# A nanobody interface on a cyanobacterial SAM-dependent methyltransferase

The target is a SAM-dependent methyltransferase from Cyanophyceae, possibly one domain of it: MKNSIQNHYQNLASQYDKFWGDSSQFINFLTQAIIENLQLKPTDILVDLGCGTGIYSKEIRAQINLKNKIICVDPSDKMLEKIPNNSYYQTVVKDAVEFANEPGNYDKILIKEMIHHIDNKEKLLKGLFYRLNKQGILLIILLPPTIEYPLFKQALSVYESVQPHYNDLVNLCENIGFKTKVNFIDYNVSISKEKYFNMVKNRYMSLLSRFNDEELEQGLIEMRENYTNVSNLEFCDRFVFLVAKK

The binder is a nanobody, which began with this sequence: QVQLQESGGGLVQAGGSLRLSCTASGRTYPLLTMGWFRQAPGKDREFVAAIRWRLGKTDNAGSVKGRFTISRDNAKNTVYLQMNSLKPEDTAVYYCAANVGISLRNEEEYAYWGQGTQVTVSS

The two are predicted to dock like this:
């Protein structure tokens, strides 16, 4: 089970880079919002917790001249191998909960789209509260409770059944001692219908692995029926920015 | 295949209020946007208000800003148009519309339309 889940993460990261790595405008846009919501300063010590292949750490350094190495933490050594071995990054192969409960002091911590995989969110967030310097900021980025992705009905239902509502995290953070603010960062997507259907066929999202080939093909037929009269699919890729200040 | 059914139209005195409803039925889950358009006698159909179904973002035409409020009840597959401080120039047939894309104001992007409901504001 754990090996299957970790292999899925590594496979998803490779596919994610393939499908989204050419979307430099999106990465630039989201990184500007990350820097703003972290109130990131050149002197800050930043942790990218669950950093994957380091796409956002690399773009952060492109947009702001940090004096310290970005601490890039991920349980997958294969993902961390894609981060340059240079004076700008410190890589740490480690589970997020374990990292949060080891000694260290940091100014800013980024968690992008991995919090839903953590079973003991309270232990994680309590640990990070201790790791943050006074007036430090934890930024948690997650998808909203519902999405506009042009998926078939059963896929949307699965998403809604497993995606935690961000208010639960807000309450947990505030009970720990954070002061919180929630911002929505919206990016409008226009993508070729053909390209998107191919992404679904290749299970670009982890939830799509819950469907066998027959179920997925039936879902694709349903999607073709839903979008017969359009050549491009247009929807909003909304991100929830939970800003938790110490 | 989506069907839209409006209700709540009628006759009201100037300064009064009316609440329009539009219920979507059929294969509604792909809808991203629902909105209201209106057509007064002798005029082109014009945008009134729209809402992003899942995101809740709204947009109102300048002529109704501050007086009309669009809202949704996702459990009932229904959008509402609360119309306050009604004026005789608000007299029109009001049409509910829905769309699988993100455009709010562009009439051509709306694939599904209701039959319309008459709103008449007497002086």
């Amino acid at each position: 089970m754990k090996n299957s889940i970790q292999n899925h993460y590594q496979n998803l990261a490779s596919q994610y880079d393939k499908f989204w790595g050419d979307s430099s405008q999106f990465i630039n846009f989201l990184t500007q919002a990350i820097i703003e919501n972290l109130q990131l300063k050149p002197t800050d010590i930043l942790v990218d917790l669950g950093c994957g292949t380091g796409i956002y750490s690399k773009e952060i350094r492109a947009q702001i001249n940090l004096k310290n190495k970005i601490i890039c933490v991920d349980p997958s050594d294969k993902m961390l191998e894609k981060i340059p071995n240079n004076s700008y990054y410190q890589t740490v192969v480690k589970d997020a909960v374990e990292f949060a409960n080891e000694p260290g002091n940091y100014d800013k911590i980024l968690i992008k789209e991995m919090i839903h995989h953590i079973d003991n969110k309270e232990k994680l967030l309590k640990g990070l509260f201790y790791r943050l310097n006074k007036q430090g900021i934890l930024l948690i980025i997650l998808l909203p409770p519902t999405i506009e992705y042009p998926l078939f009905k059963q896929a949307l239902s699965v998403y809604e059944s497993v995606q935690p509502h961000y208010n639960d995290l807000v309450n947990l953070c505030e009970n720990i001692g954070f002061k919180t603010k929630v911002n929505f960062i919206d990016y409008n997507v226009s993508i070729s219908k053909e390209k998107y259907f191919n992404m679904v066929k290749n299970r670009y999202m982890s939830l799509l692995s819950r469907f066998n080939d027959e179920e997925l093909e039936q879902g694709l037929i349903e999607m073709r029926e839903n979008y017969t009269n359009v050549s491009n699919l247009e929807f909003c890729d909304r991100f929830v920015f939970l800003v938790a200040k110490k | 295949q989506v069907q839209l059914q409006e209700s709540g139209g009628g006759l009201v005195q100037a300064g009064g209020s009316l609440r329009l409803s539009c219920t979507a039925s059929g294969r509604t889950y792909p809808l991203l946007t629902m909105g209201w358009f209106r057509q007064a006698p002798g005029k082109d159909r014009e945008f009134v208000a729209a809402i992003r179904w899942r995101l809740g973002k709204t947009d109102n035409a300048g002529s109704v800003k501050g007086r009309f409020t669009i809202s949704r009840d996702n459990a009932k597959n229904t959008v509402y148009l609360q119309m306050n401080s009604l004026k005789p120039e608000d007299t029109a047939v009001y049409y509910c519309a829905a769309n699988v894309g993100i455009s709010l104001r562009n009439e051509e992007e709306y694939a599904y339309w209701g039959q319309g409901t008459q709103v008449t504001v007497s002086s």

Enzymes of this family transfer methyl groups from S-adenosylmethionine to their substrates. Residues are numbered sequentially along each chain, so nanobody positions may differ from the usual antibody schemes. All structures and effects below were computed with a structure prediction model, and none was measured in a laboratory.

## The starting site

The target surface combined acidic residues with greasy patches. Helical residues K153, L156, E222, E225, N226 and Y227 lay beside a loop carrying I147 and E148, and strands supplied N188, E234, F235, C236 and R238.

In the nanobody, CDR1 covered much of the helical surface through R27, Y29 and P30, while L32 reached target E148 and F235. In CDR2, R52 paired with target E148, and R54 and L55 lay close by. In CDR3, V100 met target Y227, and I102 sat against target N188, E234 and F235. This was the first working design. Each later design changed several positions of the working design at once.

## Charged and greasy contacts in CDR1 and CDR2

The first design carried R27F + L55G + V100I. R27 had formed a salt bridge with target E225 and a hydrogen bond to N226; L55 had packed against target E148, C236 and R238, and V100 against Y227. The result was a large predicted loss, and the working design was kept. No reliable pose emerged, so the new contacts are unknown. One likely factor is that phenylalanine has no charge to offer E225.

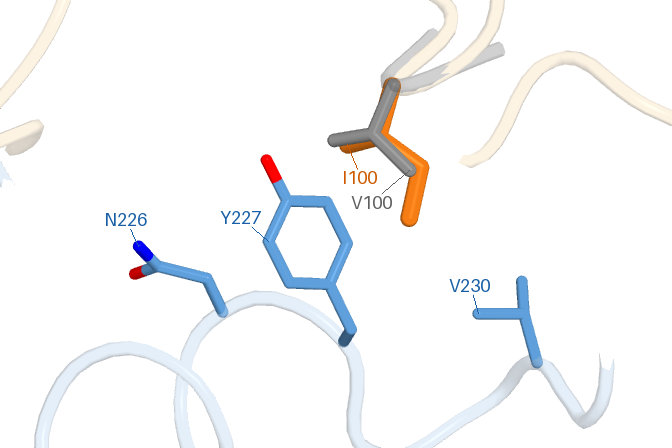
Close-up of V100I laid onto the earlier design's pose, with target residues N226, Y227 and V230; the old side chain is gray, the new one orange and the target blue. Only one of the repeated predictions is pictured each time, with dashes for its possible hydrogen bonds; some don't hold up in repeat predictions, and the text doesn't count them.

Next came R27D + P30D + R52L. Here R27 again held target E225 and N226, P30 rested on N226, and R52 formed a salt bridge with E148. The model returned a large loss and no dependable placement of the nanobody, so the starting sequence remained the working design. Aspartate at position 27 probably repelled the like-charged E225.

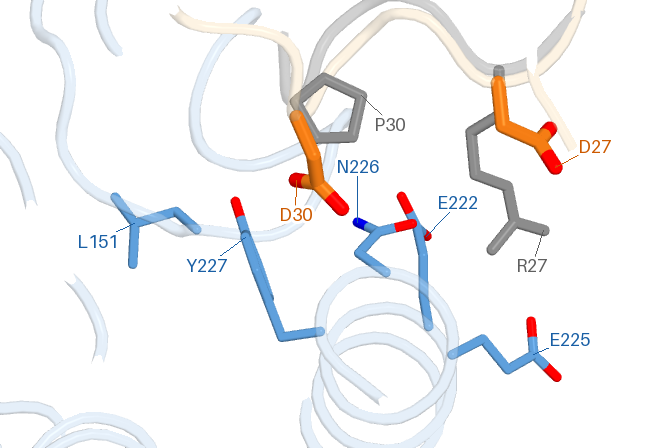
Close-up of P30D and R27D laid onto the earlier design's pose, with target residues L151, E222, E225, N226 and Y227.

The design P30R + R52H altered the proline resting on target N226 and the arginine paired with target E148. It too brought a large predicted loss and was not carried forward. The interface could not be read with confidence. Histidine, shorter than arginine and often uncharged, may have been a poorer partner for E148.

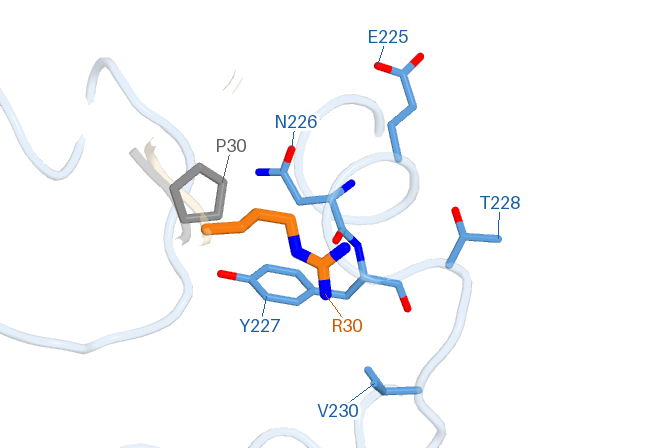
Close-up of P30R laid onto the earlier design's pose, with target residues E225, N226, Y227, T228 and V230.

R52I + R54W replaced neighboring arginines. R52 had its salt bridge with target E148; R54 packed on that same glutamate, bonded to the backbone of I147 and formed a salt bridge with E160. A large loss was predicted, the pose was uncertain, and the working design stood. Removing both positive charges beside acidic target residues is a plausible cause.

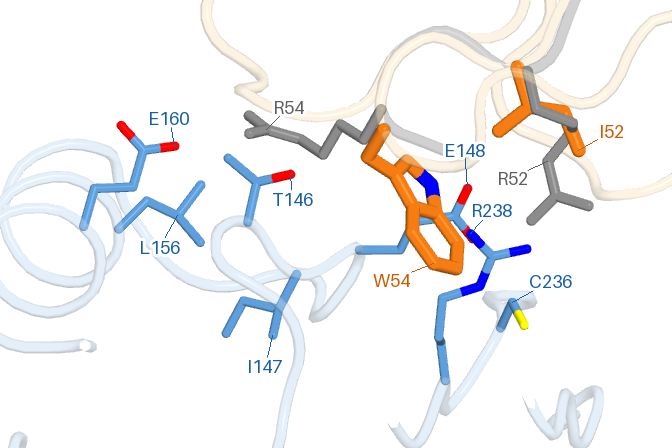
Close-up of R54W and R52I laid onto the earlier design's pose, with target residues T146, I147, E148, L156, E160, C236 and R238.

In R27D + L32I + L55R, the first replacement affected the arginine bound to target E225 and N226. L32 had packed on target E148 and F235, and L55 on E148, C236 and R238. The predicted loss was again large, leaving the working design unchanged and the new contacts unresolved. Charge offers a likely reason: D27 would face E225, and R55 would approach the target's own R238.

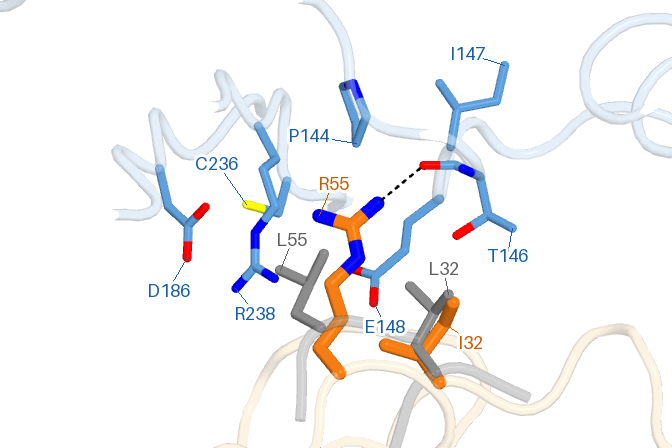
Close-up of L55R and L32I, with target residues P144, T146, I147, E148, D186, C236 and R238.

## Positions 30 and 54, with their neighbors

The design P30F + R54Y changed the proline on target N226 and the arginine that touched target I147, E148 and E160. This gave a predicted gain, and the design became the new working design. F30 still packed on N226, while Y54 kept only the packing on E148. The listed contacts had thinned, so they do not explain the improvement.

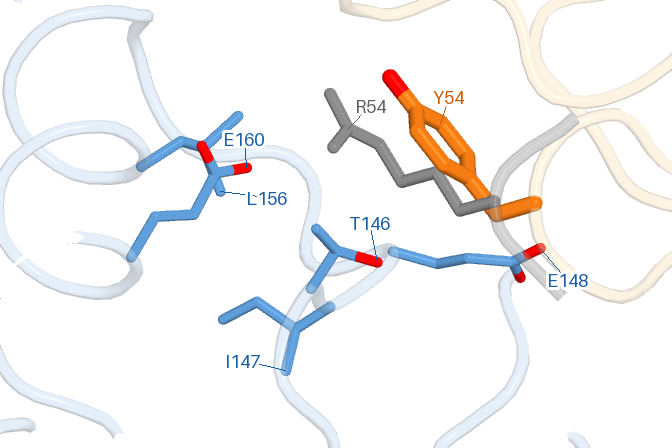
Close-up of R54Y, with target residues T146, I147, E148, L156 and E160.

On that background, R27N + R52Y + L55N replaced the arginines facing target E225 and E148, along with the leucine against E148, C236 and R238. The outcome was a large predicted loss, so the working design did not change. No trustworthy interface was modelled. The loss of positive charge at both arginine positions probably contributed.

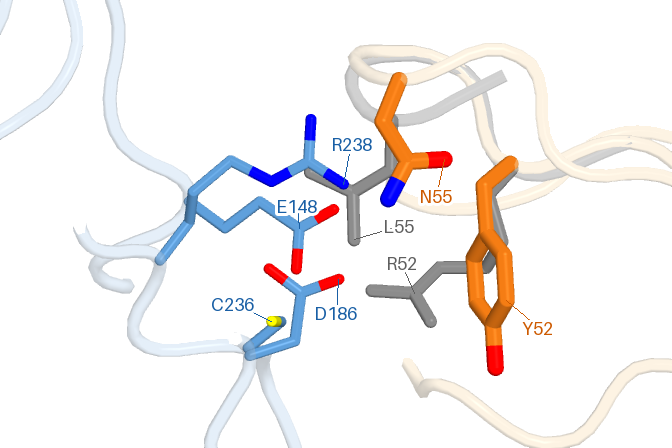
Close-up of L55N and R52Y laid onto the earlier design's pose, with target residues E148, D186, C236 and R238.

Y29F + F30L + V100I followed. Y29 had packed on target K153 and L156 and hydrogen-bonded to E222 and N226; F30 lay on N226, and V100 on Y227. The prediction was a large loss, without a clear pose, and the earlier sequence was retained. Phenylalanine lacks tyrosine's hydroxyl, so the polar links to E222 and N226 were probably lost.

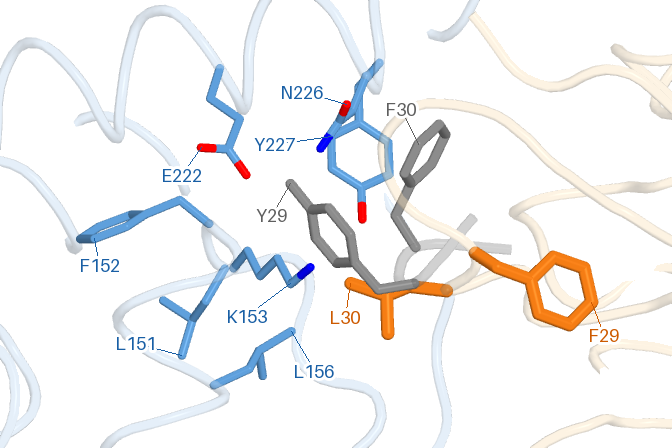
Close-up of Y29F and F30L laid onto the earlier design's pose, with target residues L151, F152, K153, L156, E222, N226 and Y227.

## CDR1 beside the acidic strand

F30P + L32K + E109R restored proline at position 30, where phenylalanine had touched target N226. L32 had packed on target E148 and F235, and E109 had made no steady contact. A predicted gain followed, and this became the working design.

P30 still met N226. K32 packed on target E148, E234 and F235 and hydrogen-bonded to Y227, while R109 formed a salt bridge with E234. Elsewhere, Y29 added packing on F152 and a bond to the backbone of K153, and Y54 bonded to the backbone of T146. L55 gave up E148 and R238 but kept C236. New positive charges near acidic target residues plausibly helped, though their separate effects are unknown.

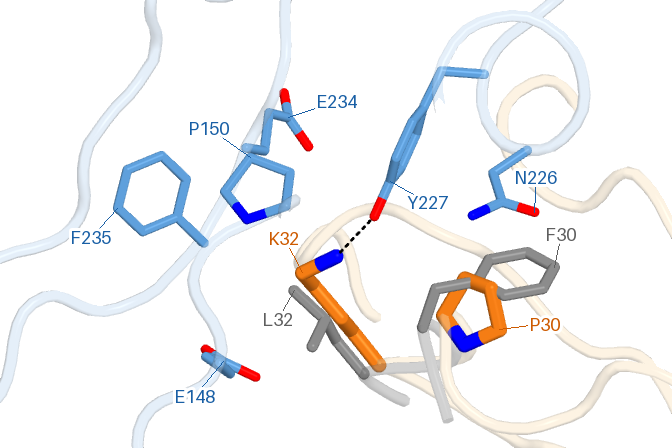
Close-up of L32K and F30P, with target residues E148, P150, N226, Y227, E234 and F235.

The design Y29F + G101P changed a tyrosine now engaged with target F152, K153, L156, E222 and N226, and a glycine that only grazed E234. It suffered a large predicted loss and was set aside, with no settled pose to inspect. The missing hydroxyl at position 29 is one likely cause; proline's rigidity at 101 may be another.

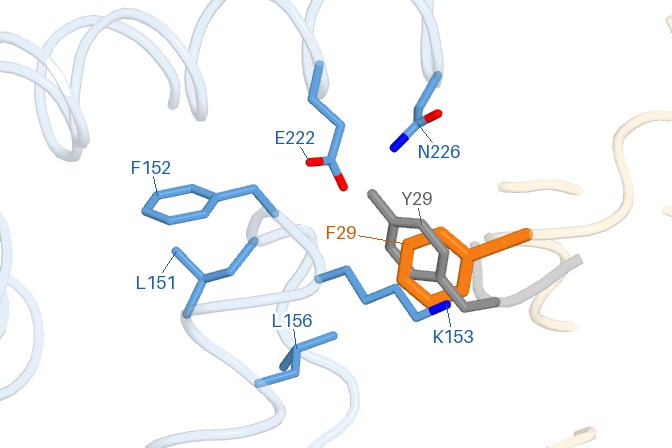
Close-up of Y29F, with target residues L151, F152, K153, L156, E222 and N226.

Y29N + K32N replaced that same tyrosine and the lysine that touched target E148, Y227, E234 and F235. Again the predicted loss was large, the working design held, and the contacts could not be assigned. Asparagine has neither tyrosine's aromatic ring nor lysine's charge, which may account for the result.

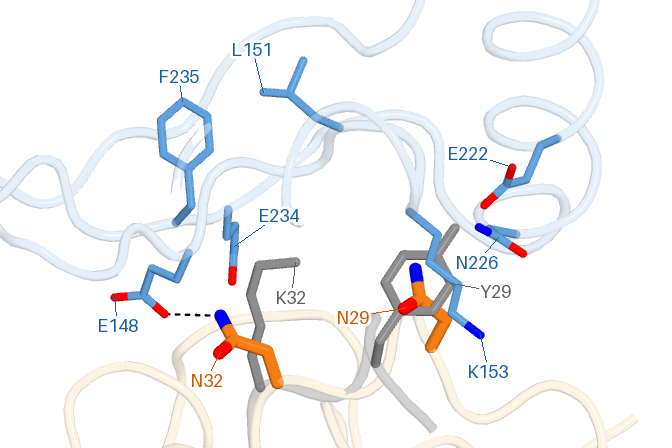
Close-up of Y29N and K32N, with target residues E148, L151, K153, E222, N226, E234 and F235.

In Y29F + Y54I + S103G, Y29 was replaced once more. Y54 had packed on target T146, I147, E148 and R238 and bonded to the backbone of T146; S103 merely brushed E234. A large loss was predicted, and the working design stayed in place.

This time the contacts could be read. F29 still packed on F152, K153 and L156 but made no hydrogen bonds, I54 kept only E148, and G103 still brushed E234. P30 gained packing on Y227, and L55 regained E148 and R238. The lost polar contacts of both tyrosines probably outweighed those additions.

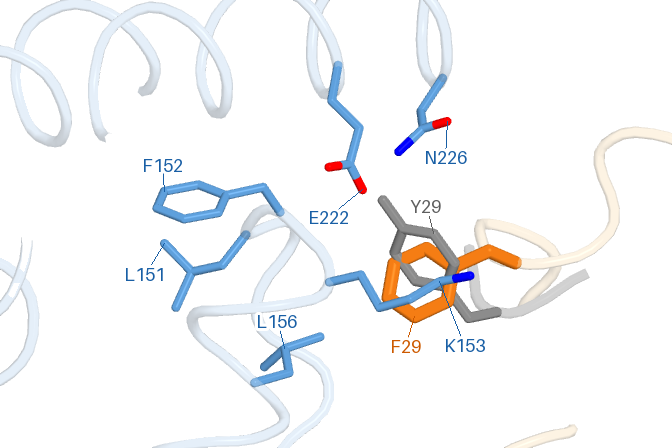
Close-up of Y29F, with target residues L151, F152, K153, L156, E222 and N226.

## The CDR2 tip and CDR3

Y54R + L55S returned arginine to position 54, in place of the tyrosine on target T146, I147, E148 and R238, and replaced the leucine packed on C236. This meant another large predicted loss, and the design was not adopted. R54 hydrogen-bonded to T146 and packed on E148, but no longer touched I147 or R238; S55 only skimmed R238. Serine was probably too small and polar to replace leucine's packing on C236.

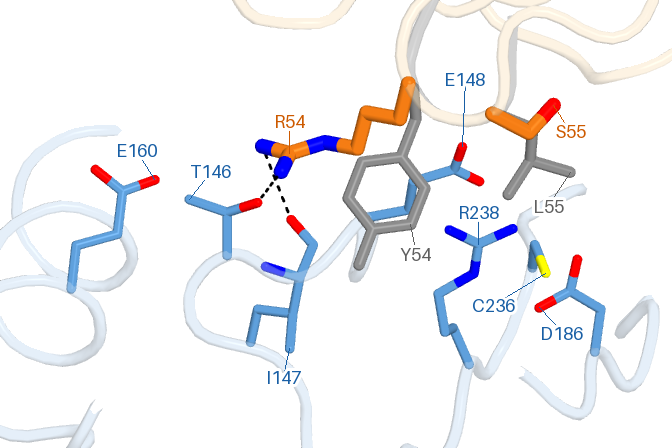
Close-up of Y54R and L55S, with target residues T146, I147, E148, E160, D186, C236 and R238.

R27L + Y54W + I102T touched all three loops. R27 held target E225 and N226, Y54 covered T146, I147, E148 and R238, and I102 packed on N188, E234 and F235 while its backbone bonded to E234. The design showed a large predicted loss and no clear binding mode, so it went no further. Leucine's inability to form the salt bridge with E225 is a likely contributor.

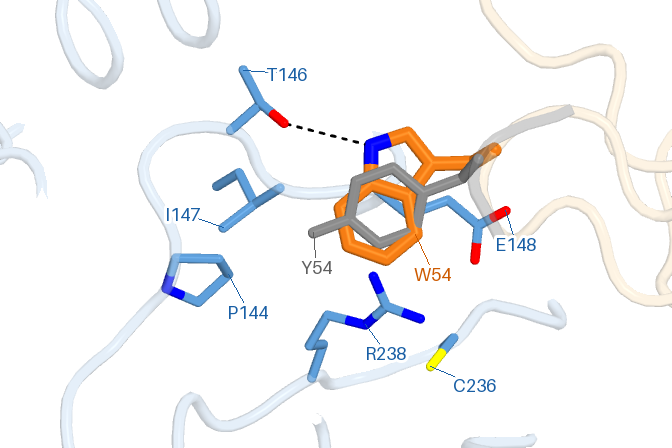
Close-up of Y54W, with target residues P144, T146, I147, E148, C236 and R238.

Y54N + L55V + G101W altered the same tyrosine, the leucine on target C236 and the glycine grazing E234. The model predicted a large loss, and the working design was retained. With no firm pose, the replacements' contacts remain unknown. Asparagine's lack of an aromatic ring may have cost packing around position 54.

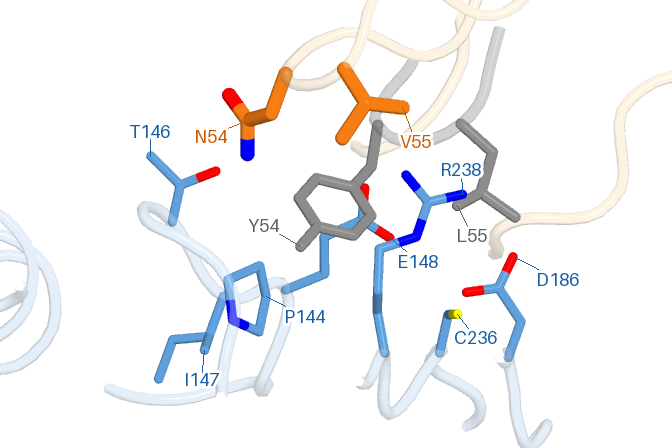
Close-up of Y54N and L55V, with target residues P144, T146, I147, E148, D186, C236 and R238.

The design L55H + G101N + R109K changed the leucine on target C236, the glycine near E234 and the arginine in a salt bridge with E234. It produced a predicted gain and replaced the working design. H55 still packed on C236, which Y54 now also touched. N101 packed on L233 and E234 and hydrogen-bonded to the backbones of N232 and E234, whereas K109 made no steady contact. The new contacts of N101 may have more than offset the lost salt bridge.

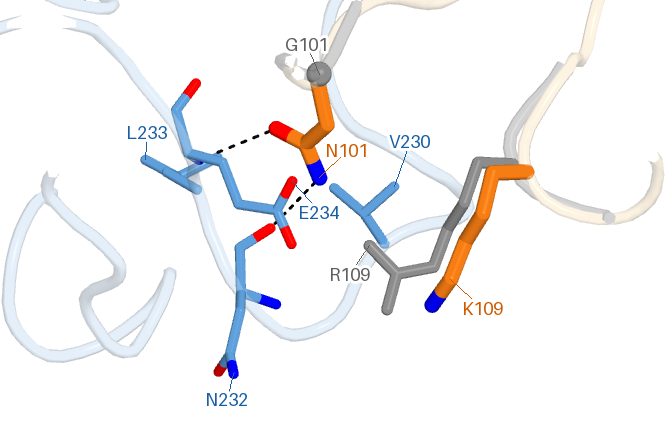
Close-up of G101N and R109K, with target residues V230, N232, L233 and E234.

## The complete interface

That design was the best overall, a large predicted gain over the starting nanobody. It differed from the start by L32K + R54Y + L55H + G101N + E109K: QVQLQESGGGLVQAGGSLRLSCTASGRTYPLKTMGWFRQAPGKDREFVAAIRWYHGKTDNAGSVKGRFTISRDNAKNTVYLQMNSLKPEDTAVYYCAANVNISLRNEEKYAYWGQGTQVTVSS

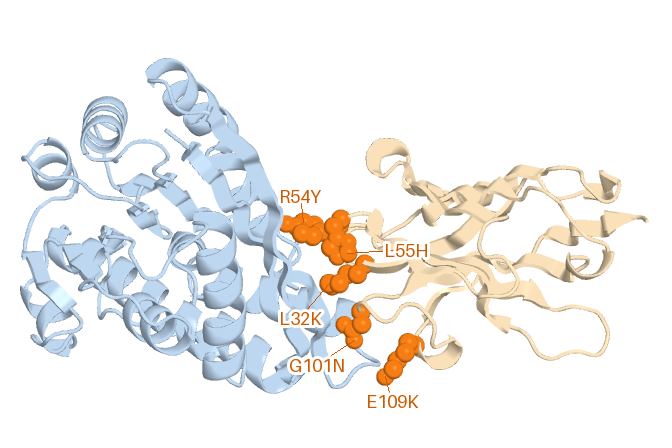
The whole final complex, with the target pale blue, the nanobody pale orange, and side chains that differ from the start shown as orange spheres.

## What this target wants from a binder

The predictions favor a nanobody that answers the target's acidic residues with well-placed positive charge. R27 facing target E225 and R52 facing E148 are the clearest cases: every design that replaced either one fared much worse. Other positions always changed too, so the cost of each replacement alone is unknown. At position 32, lysine suited the surroundings of target E148, Y227 and E234, and appeared in both later gains.

Tyrosine is favored at positions 29 and 54, where an aromatic ring can pack and a hydroxyl can hydrogen-bond. Phenylalanine or asparagine at 29 appeared only in losing designs, as did tryptophan, isoleucine and asparagine at 54. Arginine at 54 served in the starting design but accompanied a loss when it was brought back with L55S.

Position 30 accepted proline or phenylalanine against target N226, whereas charged residues and leucine there came with losses. Position 55 worked as leucine or histidine, both able to pack on target C236; glycine, serine, asparagine, valine and arginine all appeared in losing designs.

In CDR3, the predictions favor asparagine at 101, within reach of the target strand's backbone, over proline or tryptophan. V100 and I102 are best kept as compact greasy contacts, though the evidence is thin because their replacements were never tested alone. Position 109 carried either arginine or lysine in improved designs, so its salt bridge with target E234 seems dispensable.

Above all, the predictions advise against removing the arginines at 27 and 52, placing acid beside target E225, or trimming the tyrosines at 29 and 54.